Our target is a DUF1257 domain-containing protein from Oscillatoriaceae.

Target sequence: MSHFSTLRTKITDAEILKTSLRDLGISVKSDADVRGYNGQRVRSDLVAVLEGEYDLGWSRNSDGTYDLIADLWGVAKKHNQTELINAINQKYAVNKTLNEVRRPGLQNANVKLVVQ

Starting antibody Fv, numbered sequentially along each chain: VH: DVQLQESGPSLVKPSQTLSLTCSVTGDSIEYNFNSWIRKFPGNRLEYMGYVDFDGETNYNPSLKSRISITRDTSKNQYYLDLNSVTTEDTATYYCANNLNYYWGQGTLVTVSA VL: DIVLTQSPATLSVTPGNSVSLSCRASQSVGNDLHWYQQKSHESPRLLIKAASELMSGIPSRFSGSGSGTDFTLSINSVETEDFGMYFCQQDLDPLVTFGGGTKLEIK

Computed backbone of the complex, before any changes:
Amino acid sequence: MSHFSTLRTKITDAEILKTSLRDLGISVKSDADVRGYNGQRVRSDLVAVLEGEYDLGWSRNSDGTYDLIADLWGVAKKHNQTELINAINQKYAVNKTLNEVRRPGLQNANVKLVVQ
Amino acid sequence: DVQLQESGPSLVKPSQTLSLTCSVTGDSIEYNFNSWIRKFPGNRLEYMGYVDFDGETNYNPSLKSRISITRDTSKNQYYLDLNSVTTEDTATYYCANNLNYYWGQGTLVTVSA
Amino acid sequence: DIVLTQSPATLSVTPGNSVSLSCRASQSVGNDLHWYQQKSHESPRLLIKAASELMSGIPSRFSGSGSGTDFTLSINSVETEDFGMYFCQQDLDPLVTFGGGTKLEIK
């Protein structure tokens, strides 16, 4: 019996997701197994390695969005899964916005280099 | 702070459907395990089931096909429907989340002619 | 179903004395065993999670021990606010079960 759930997300950029996980102090693996109940494992494109015996994973869909894959019952035993997922999504949104400000057209703004 | 509050009728007639609402404030139900638990007279607790964050449900086999747990994330609410009730369904009903760390206050539902 | 058997059903104690409450599982649940307190007209309150992890805000006179099938909740020097019902709960399986409870009452 599989306890893994899959949730569609609005995440589209794996490098921004990796940065976001690292900003939160969460260990990251690429192309690795997500740990689940009773030693079950599911391969994902990106894995947040959590304290305990359960992880969060993300895998890219053909439309470029990522699905979240996890045994959330197991994750909830040691983590507040709702707060954790919300923190990750919030950090992703902030980092995505910062990345857009740094697009080539905006990096020519001279106002950011006032050295005193 | 997270709060859960049950609402619905306190009296239901036999053979009717018992319908309850859990309203959640202080956090989003989108990534929660959303469960219902009841306490019978005589202090026996029964876990009724849950709806998870991807909308999948899992129910206590003793309730078979009488139970339905659903949710509406836009209202931050989730629901219990228990069909074809009898007097043996008289209990205090609780909503709970996050492996039952947050419980509602409970609502007594009496099933009586 | 994983059956949790609590004993004794009722435990009478004079405040200041210490007590132990037993929960036995019909099969191993590892450390996925939790303890709740429920006072009259209140919701259950989680005291101990994962057999032995004391929840924030719970007095240190409460402790939990055991693993597998045999679990104990201990209350060192019972206080008057401790009287009420105590339940064990397992969540090794997504469909959880509860023990029948132990009533702690004043002697």

Every structure and outcome here is computed, and no binding has been measured in an assay.

We begin with heavy-chain F53V, which our computational screen predicts to strengthen binding. In CDR-H2, phenylalanine lies against target S5, L7, L68 and L72, while valine reaches only L7 and L72. Some contacts with target K77 also disappear, so the contacts don't explain the gain, though a smaller hydrophobic group may fit more easily. This becomes the current lead.

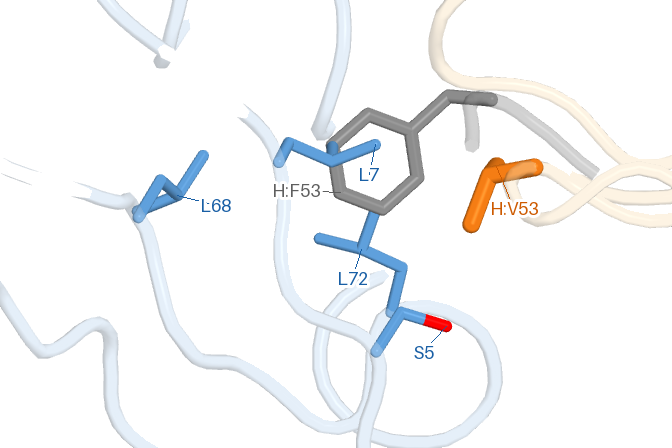
Heavy-chain F53V beside target S5, L7, L68 and L72, with the old side chain gray, the new one orange and target residues blue. Throughout, dashed lines are the polar contacts of just the one model drawn; the text counts only contacts that most of the models share.

Next we pair heavy-chain Y31Q with light-chain P94E. As far as predicted binding goes, the pair is highly detrimental. In CDR-H1, tyrosine covers target L7, T82 and I85, whereas glutamine only grazes Q81. In CDR-L3, glutamate trades proline's contact with target M1 for a hydrogen bond to H3. Losing the ring is a plausible cost, but we can't separate the two mutations.

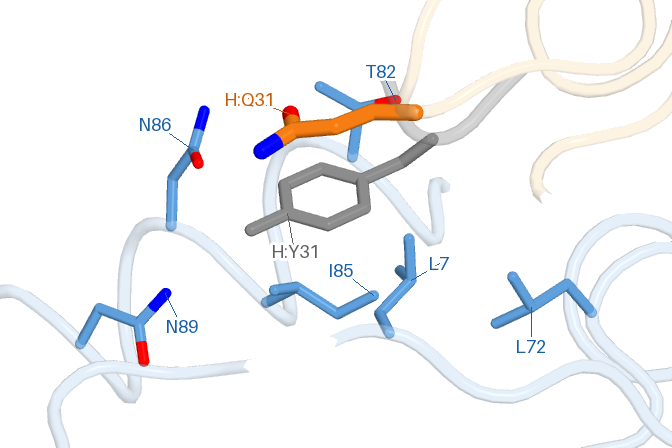
Heavy-chain Y31Q near target L7, T82, I85 and N86.

Now take heavy-chain D54N with light-chain P94L. It seems from the prediction that this variant binds more strongly than the current lead. Aspartate's hydrogen bond to target S5 gives way to one from asparagine to the T6 backbone. Leucine keeps proline's contact with target M1 and adds H3 and W73, presumably burying more surface. Either could be responsible, and we carry both forward.

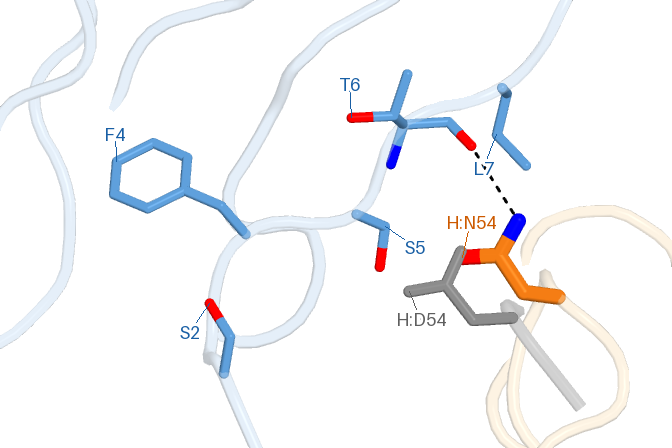
Heavy-chain D54N beside target S5, T6 and L7.

Light-chain K49Y leaves the predicted hold on the target looser. This framework lysine donates a hydrogen bond to the backbone of target A76, while tyrosine just brushes K77. Several CDR-L3 contacts go too. A flexible amine probably reaches that helix backbone more easily than a rigid ring.

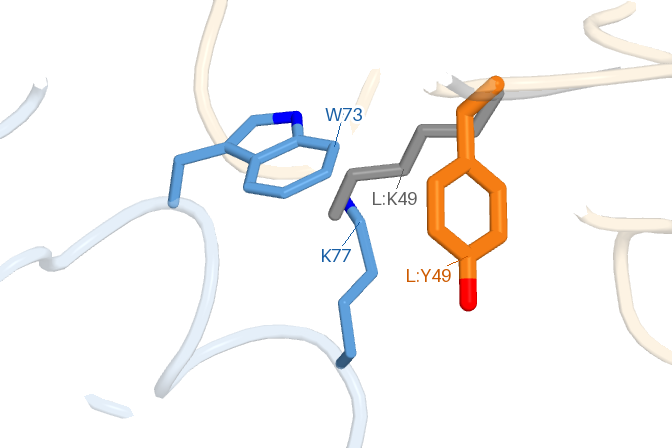
Light-chain K49Y near target W73 and K77, with the old binder laid onto the new pose.

Our screen predicts that light-chain D91N weakens binding. Both residues rest against target W73, but the backbone of the binder's new asparagine no longer hydrogen-bonds to it. Light-chain K49 and D93 also lose their hydrogen bonds, suggesting a small shift in how the light chain sits.

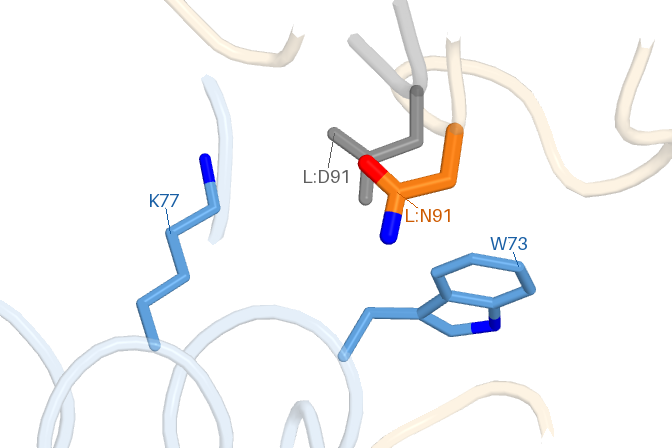
Light-chain D91N beside target W73 and K77.

Now we combine light-chain D91N with light-chain L95M and heavy-chain N100L. For predicted binding, the combination is beneficial. This time light-chain N91 keeps the backbone hydrogen bond to target W73, which light-chain residue 95 only skims, before and after. In CDR-H3, the new leucine gives up asparagine's hydrogen bond to target Q81 and finds no lasting partner.

The gains appear elsewhere: heavy-chain Y31, N32 and F33 pick up target N86, T82 and L72, respectively, although heavy-chain N98 and L99 lose some packing. Perhaps the loops settle differently. All three mutations enter the current lead.

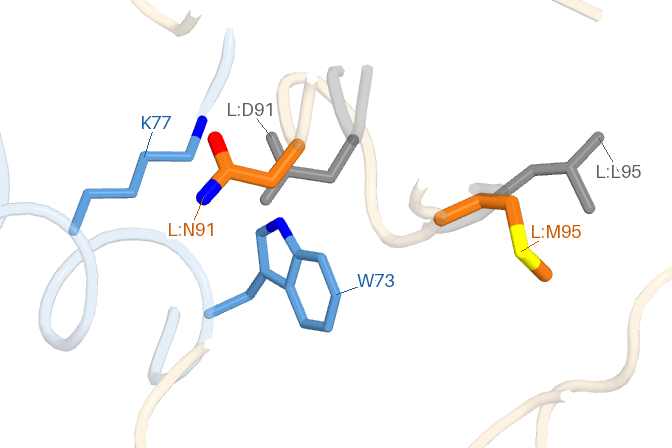
Light-chain D91N and L95M near target W73 and K77.

The light-chain L94R variant is expected to bind less strongly than that lead. Arginine still lies against target H3 and W73, adding a hydrogen bond to the H3 backbone and a salt bridge to D71, but it loses M1. Those polar bonds may not repay the cost of pulling a charge out of water and giving up leucine's packing.

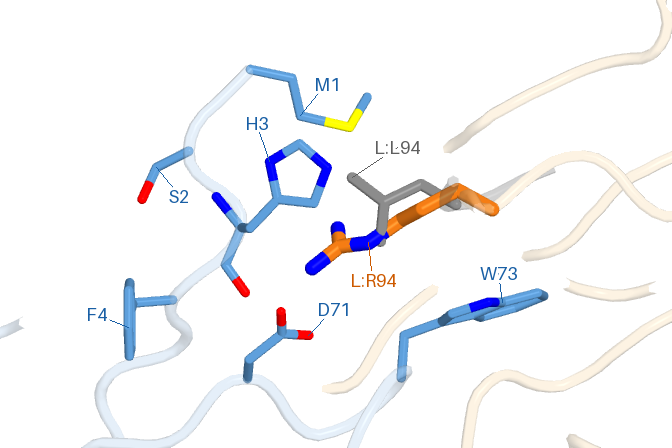
Light-chain L94R among target M1, H3, D71 and W73.

What about reverting with light-chain N91D? It leaves the modelled grip much looser. Aspartate still touches and hydrogen-bonds to target W73, but no longer through its own backbone. Light-chain L92 loses its bond to target K77, and heavy-chain Y31 loses N86 and N89. So the preference at light-chain 91 depends on context: aspartate before the other two mutations, asparagine alongside them.

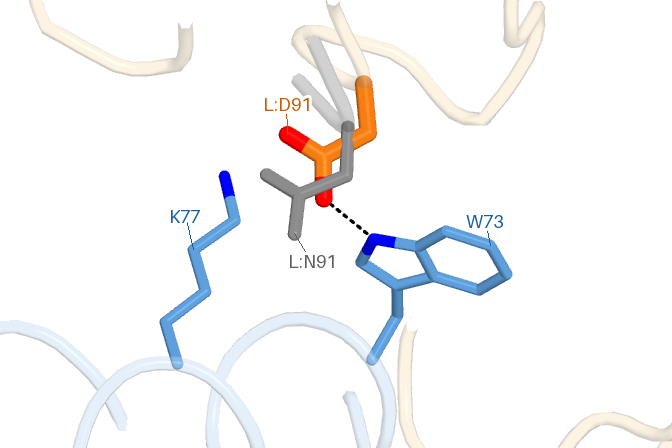
Light-chain N91D beside target W73 and K77.

In our screen, heavy-chain S28T with light-chain L92A is predicted to leave binding about unchanged. Serine only grazes target T82, whereas threonine hydrogen-bonds to N86. Alanine loses leucine's packing against target Y37 but keeps the backbone bond to K77, which needs no particular side chain. Heavy-chain N54 also lets go of target T6. Gains and losses may cancel, and we keep the current lead.

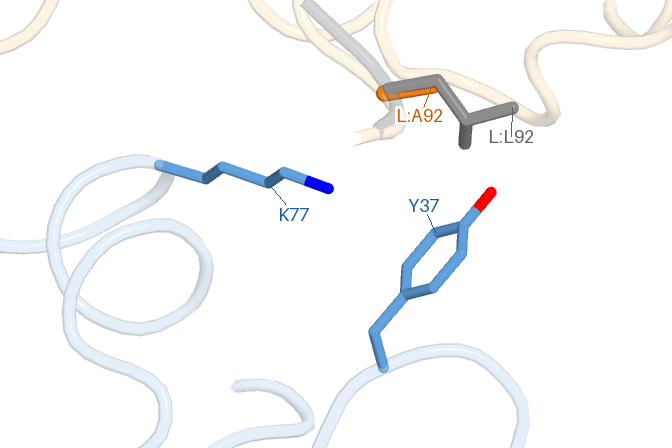
Light-chain L92A near target Y37 and K77.

Next come heavy-chain L99F, light-chain D32Y and light-chain N91S. Where computed binding is concerned, they are severely detrimental. In the lead, heavy-chain L99 nestles against target W73, A76 and K77, light-chain D32 in CDR-L1 forms a salt bridge with K77, and light-chain N91 holds W73. The variant has no reliable pose, so crowding and the lost charge pair are only possible explanations.

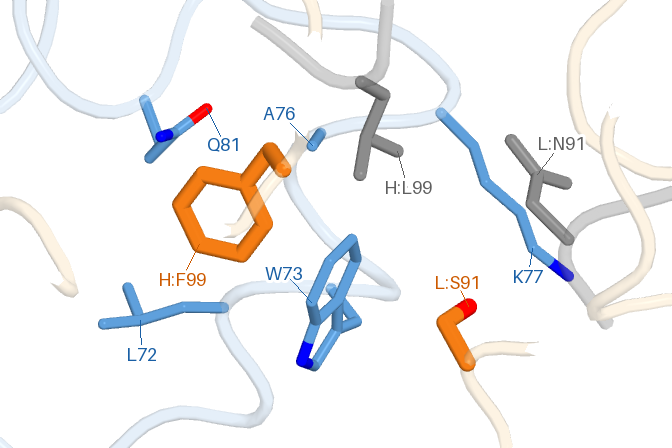
Heavy-chain L99F and light-chain N91S around target W73, A76 and K77.

With heavy-chain S28P and light-chain L94I, the design appears in the model to bind far less strongly. Proline loses serine's faint contact with target T82. Isoleucine loses target M1 and hardly reaches H3 or W73. It is as hydrophobic as leucine but branches closer to the backbone, so shape may matter, although proline could also be distorting CDR-H1.

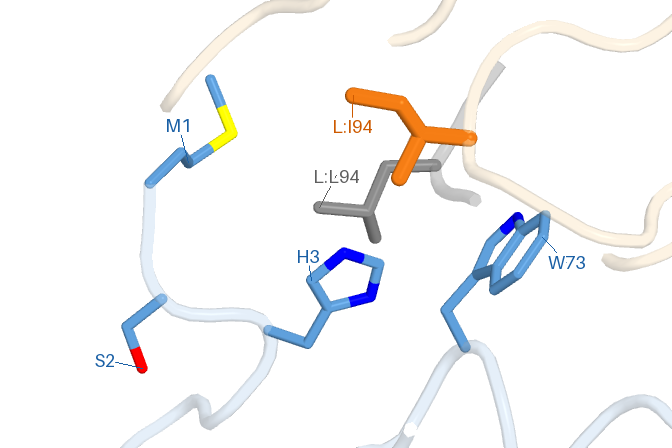
Light-chain L94I near target M1, H3 and W73.

Heavy-chain F33S and N98Q together leave the predicted hold much looser. The phenylalanine normally presses against target L72 and W73, while the asparagine sits at the fringe, near H79 and N80. We get no trustworthy placement for the variant. Stripping a ring from a hydrophobic patch is the likelier cause, but it isn't tested alone.

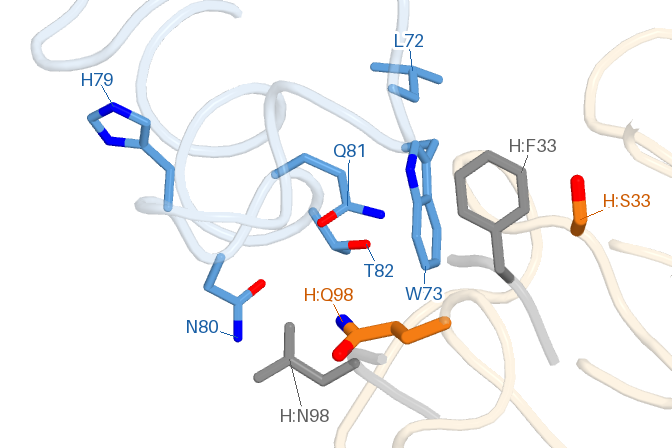
Heavy-chain F33S and N98Q with target L72, W73, H79 and N80.

For heavy-chain S28H with light-chain D32Q and L94V, our screen predicts greatly weakened binding. Again the pose is too uncertain to read. Histidine replaces a marginal contact with target T82, glutamine removes the charge that pairs with K77, and valine shortens the side chain spanning M1, H3 and W73. Any of these could contribute.

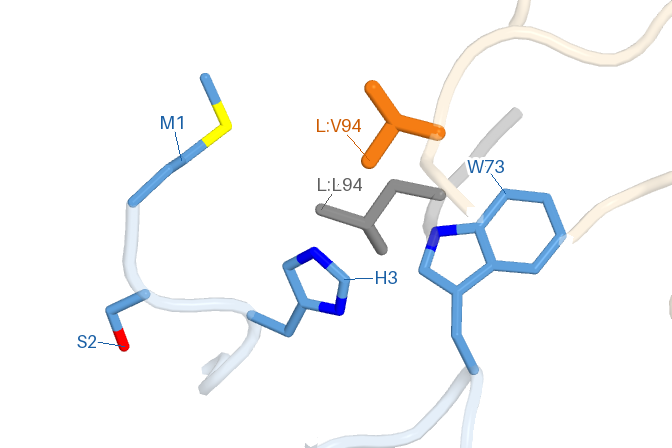
Light-chain L94V near target M1, H3 and W73.

Now consider light-chain L94G alone. In terms of predicted binding, it is strongly detrimental. Contacts with target M1 and H3 vanish, leaving a faint touch on W73. This is our cleanest evidence that the leucine's packing matters, though glycine may also make the loop floppier.

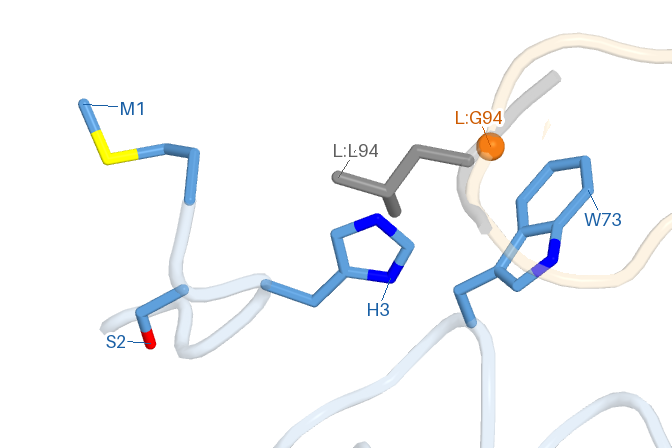
Light-chain L94G near target M1, H3 and W73.

A variant carrying heavy-chain L99V, light-chain D32N and light-chain L94W is expected to bind much less strongly than the current lead. Valine keeps target A76 but loses W73 and K77. Neutral asparagine cannot keep the salt bridge to target K77. Tryptophan, despite its size, touches target W73 without reaching M1 or H3. The damage may well be shared.

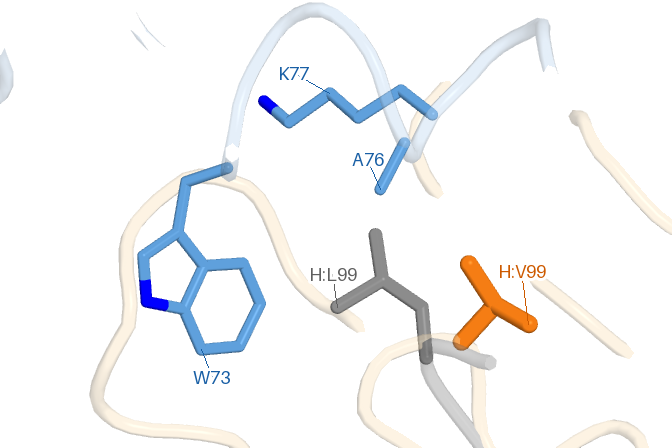
Heavy-chain L99V beside target W73, A76 and K77.

Heavy-chain Y31Q and Y102D, together with light-chain L92M, leave the computed hold far looser. Glutamine keeps the backbone bond to target Q81 but loses tyrosine's packing on L7, I85 and N86 and its hydrogen bond to N89. Aspartate drops a slight contact with target N80, and methionine reproduces leucine's contacts with Y37 and K77. Suspicion again falls on the missing heavy-chain Y31 ring, without proof.

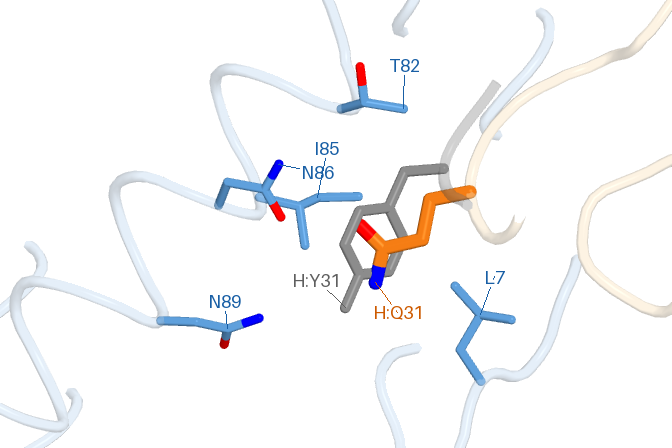
Heavy-chain Y31Q near target L7, I85, N86 and N89.

Our screen predicts that heavy-chain N32Q with light-chain L92Y weakens binding. The longer glutamine loses asparagine's hydrogen bond to target T82, and nearby heavy-chain D27 and Y31 each lose a contact. Tyrosine preserves leucine's contacts with target Y37 and K77. That points tentatively to a poorer fit in CDR-H1.

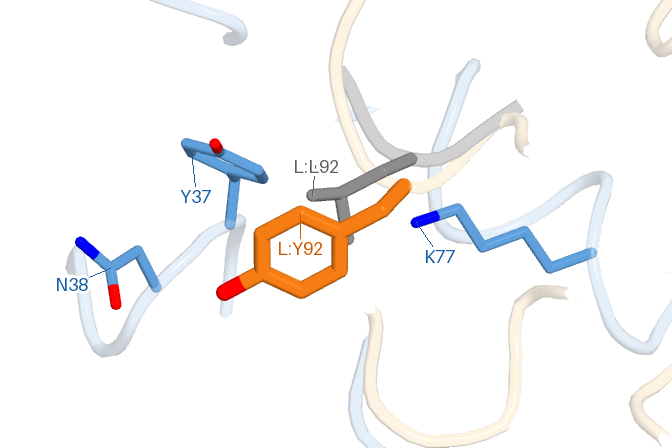
Light-chain L92Y beside target Y37, N38 and K77.

So our best design carries heavy-chain F53V, D54N and N100L, plus light-chain D91N, P94L and L95M. It is predicted to bind far better than the starting antibody, with a confidently modelled interface.

Final sequence: VH: DVQLQESGPSLVKPSQTLSLTCSVTGDSIEYNFNSWIRKFPGNRLEYMGYVDVNGETNYNPSLKSRISITRDTSKNQYYLDLNSVTTEDTATYYCANNLLYYWGQGTLVTVSA VL: DIVLTQSPATLSVTPGNSVSLSCRASQSVGNDLHWYQQKSHESPRLLIKAASELMSGIPSRFSGSGSGTDFTLSINSVETEDFGMYFCQQNLDLMVTFGGGTKLEIK

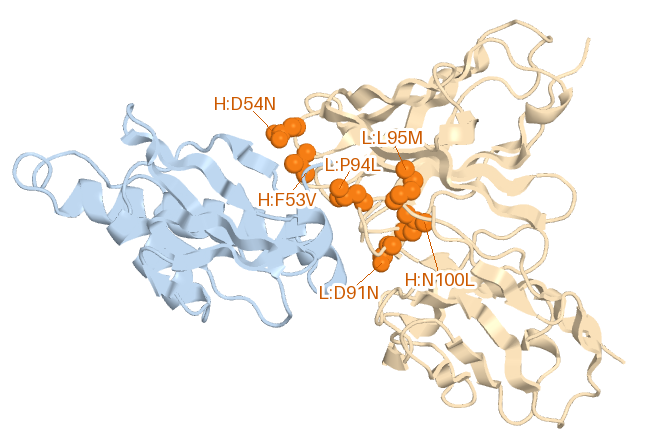
The final complex, with the target pale blue, the binder pale orange and side chains that differ from the start as orange spheres.

What does this target want? The predictions favor hydrophobic packing around target L72 and W73, supplied by heavy-chain F33, Y50 and L99 and light-chain V96, with compact heavy-chain V53 against target L7 and L72. They favor leucine at light-chain 94, bridging target M1, H3 and W73. At light-chain 91 they prefer asparagine, provided heavy-chain L100 and light-chain M95 accompany it.

With less certainty, since the evidence comes from combined mutations, they favor tyrosine at heavy-chain 31 against target L7 and I85, a short amide at heavy-chain 32 for target T82, and a negative charge at light-chain 32 for target K77.

They argue against glycine or arginine at light-chain 94, tyrosine in place of light-chain K49, and probably against stripping the rings from CDR-H1. Across these models, a side chain that fits seems to count for more than extra bulk or an extra polar bond.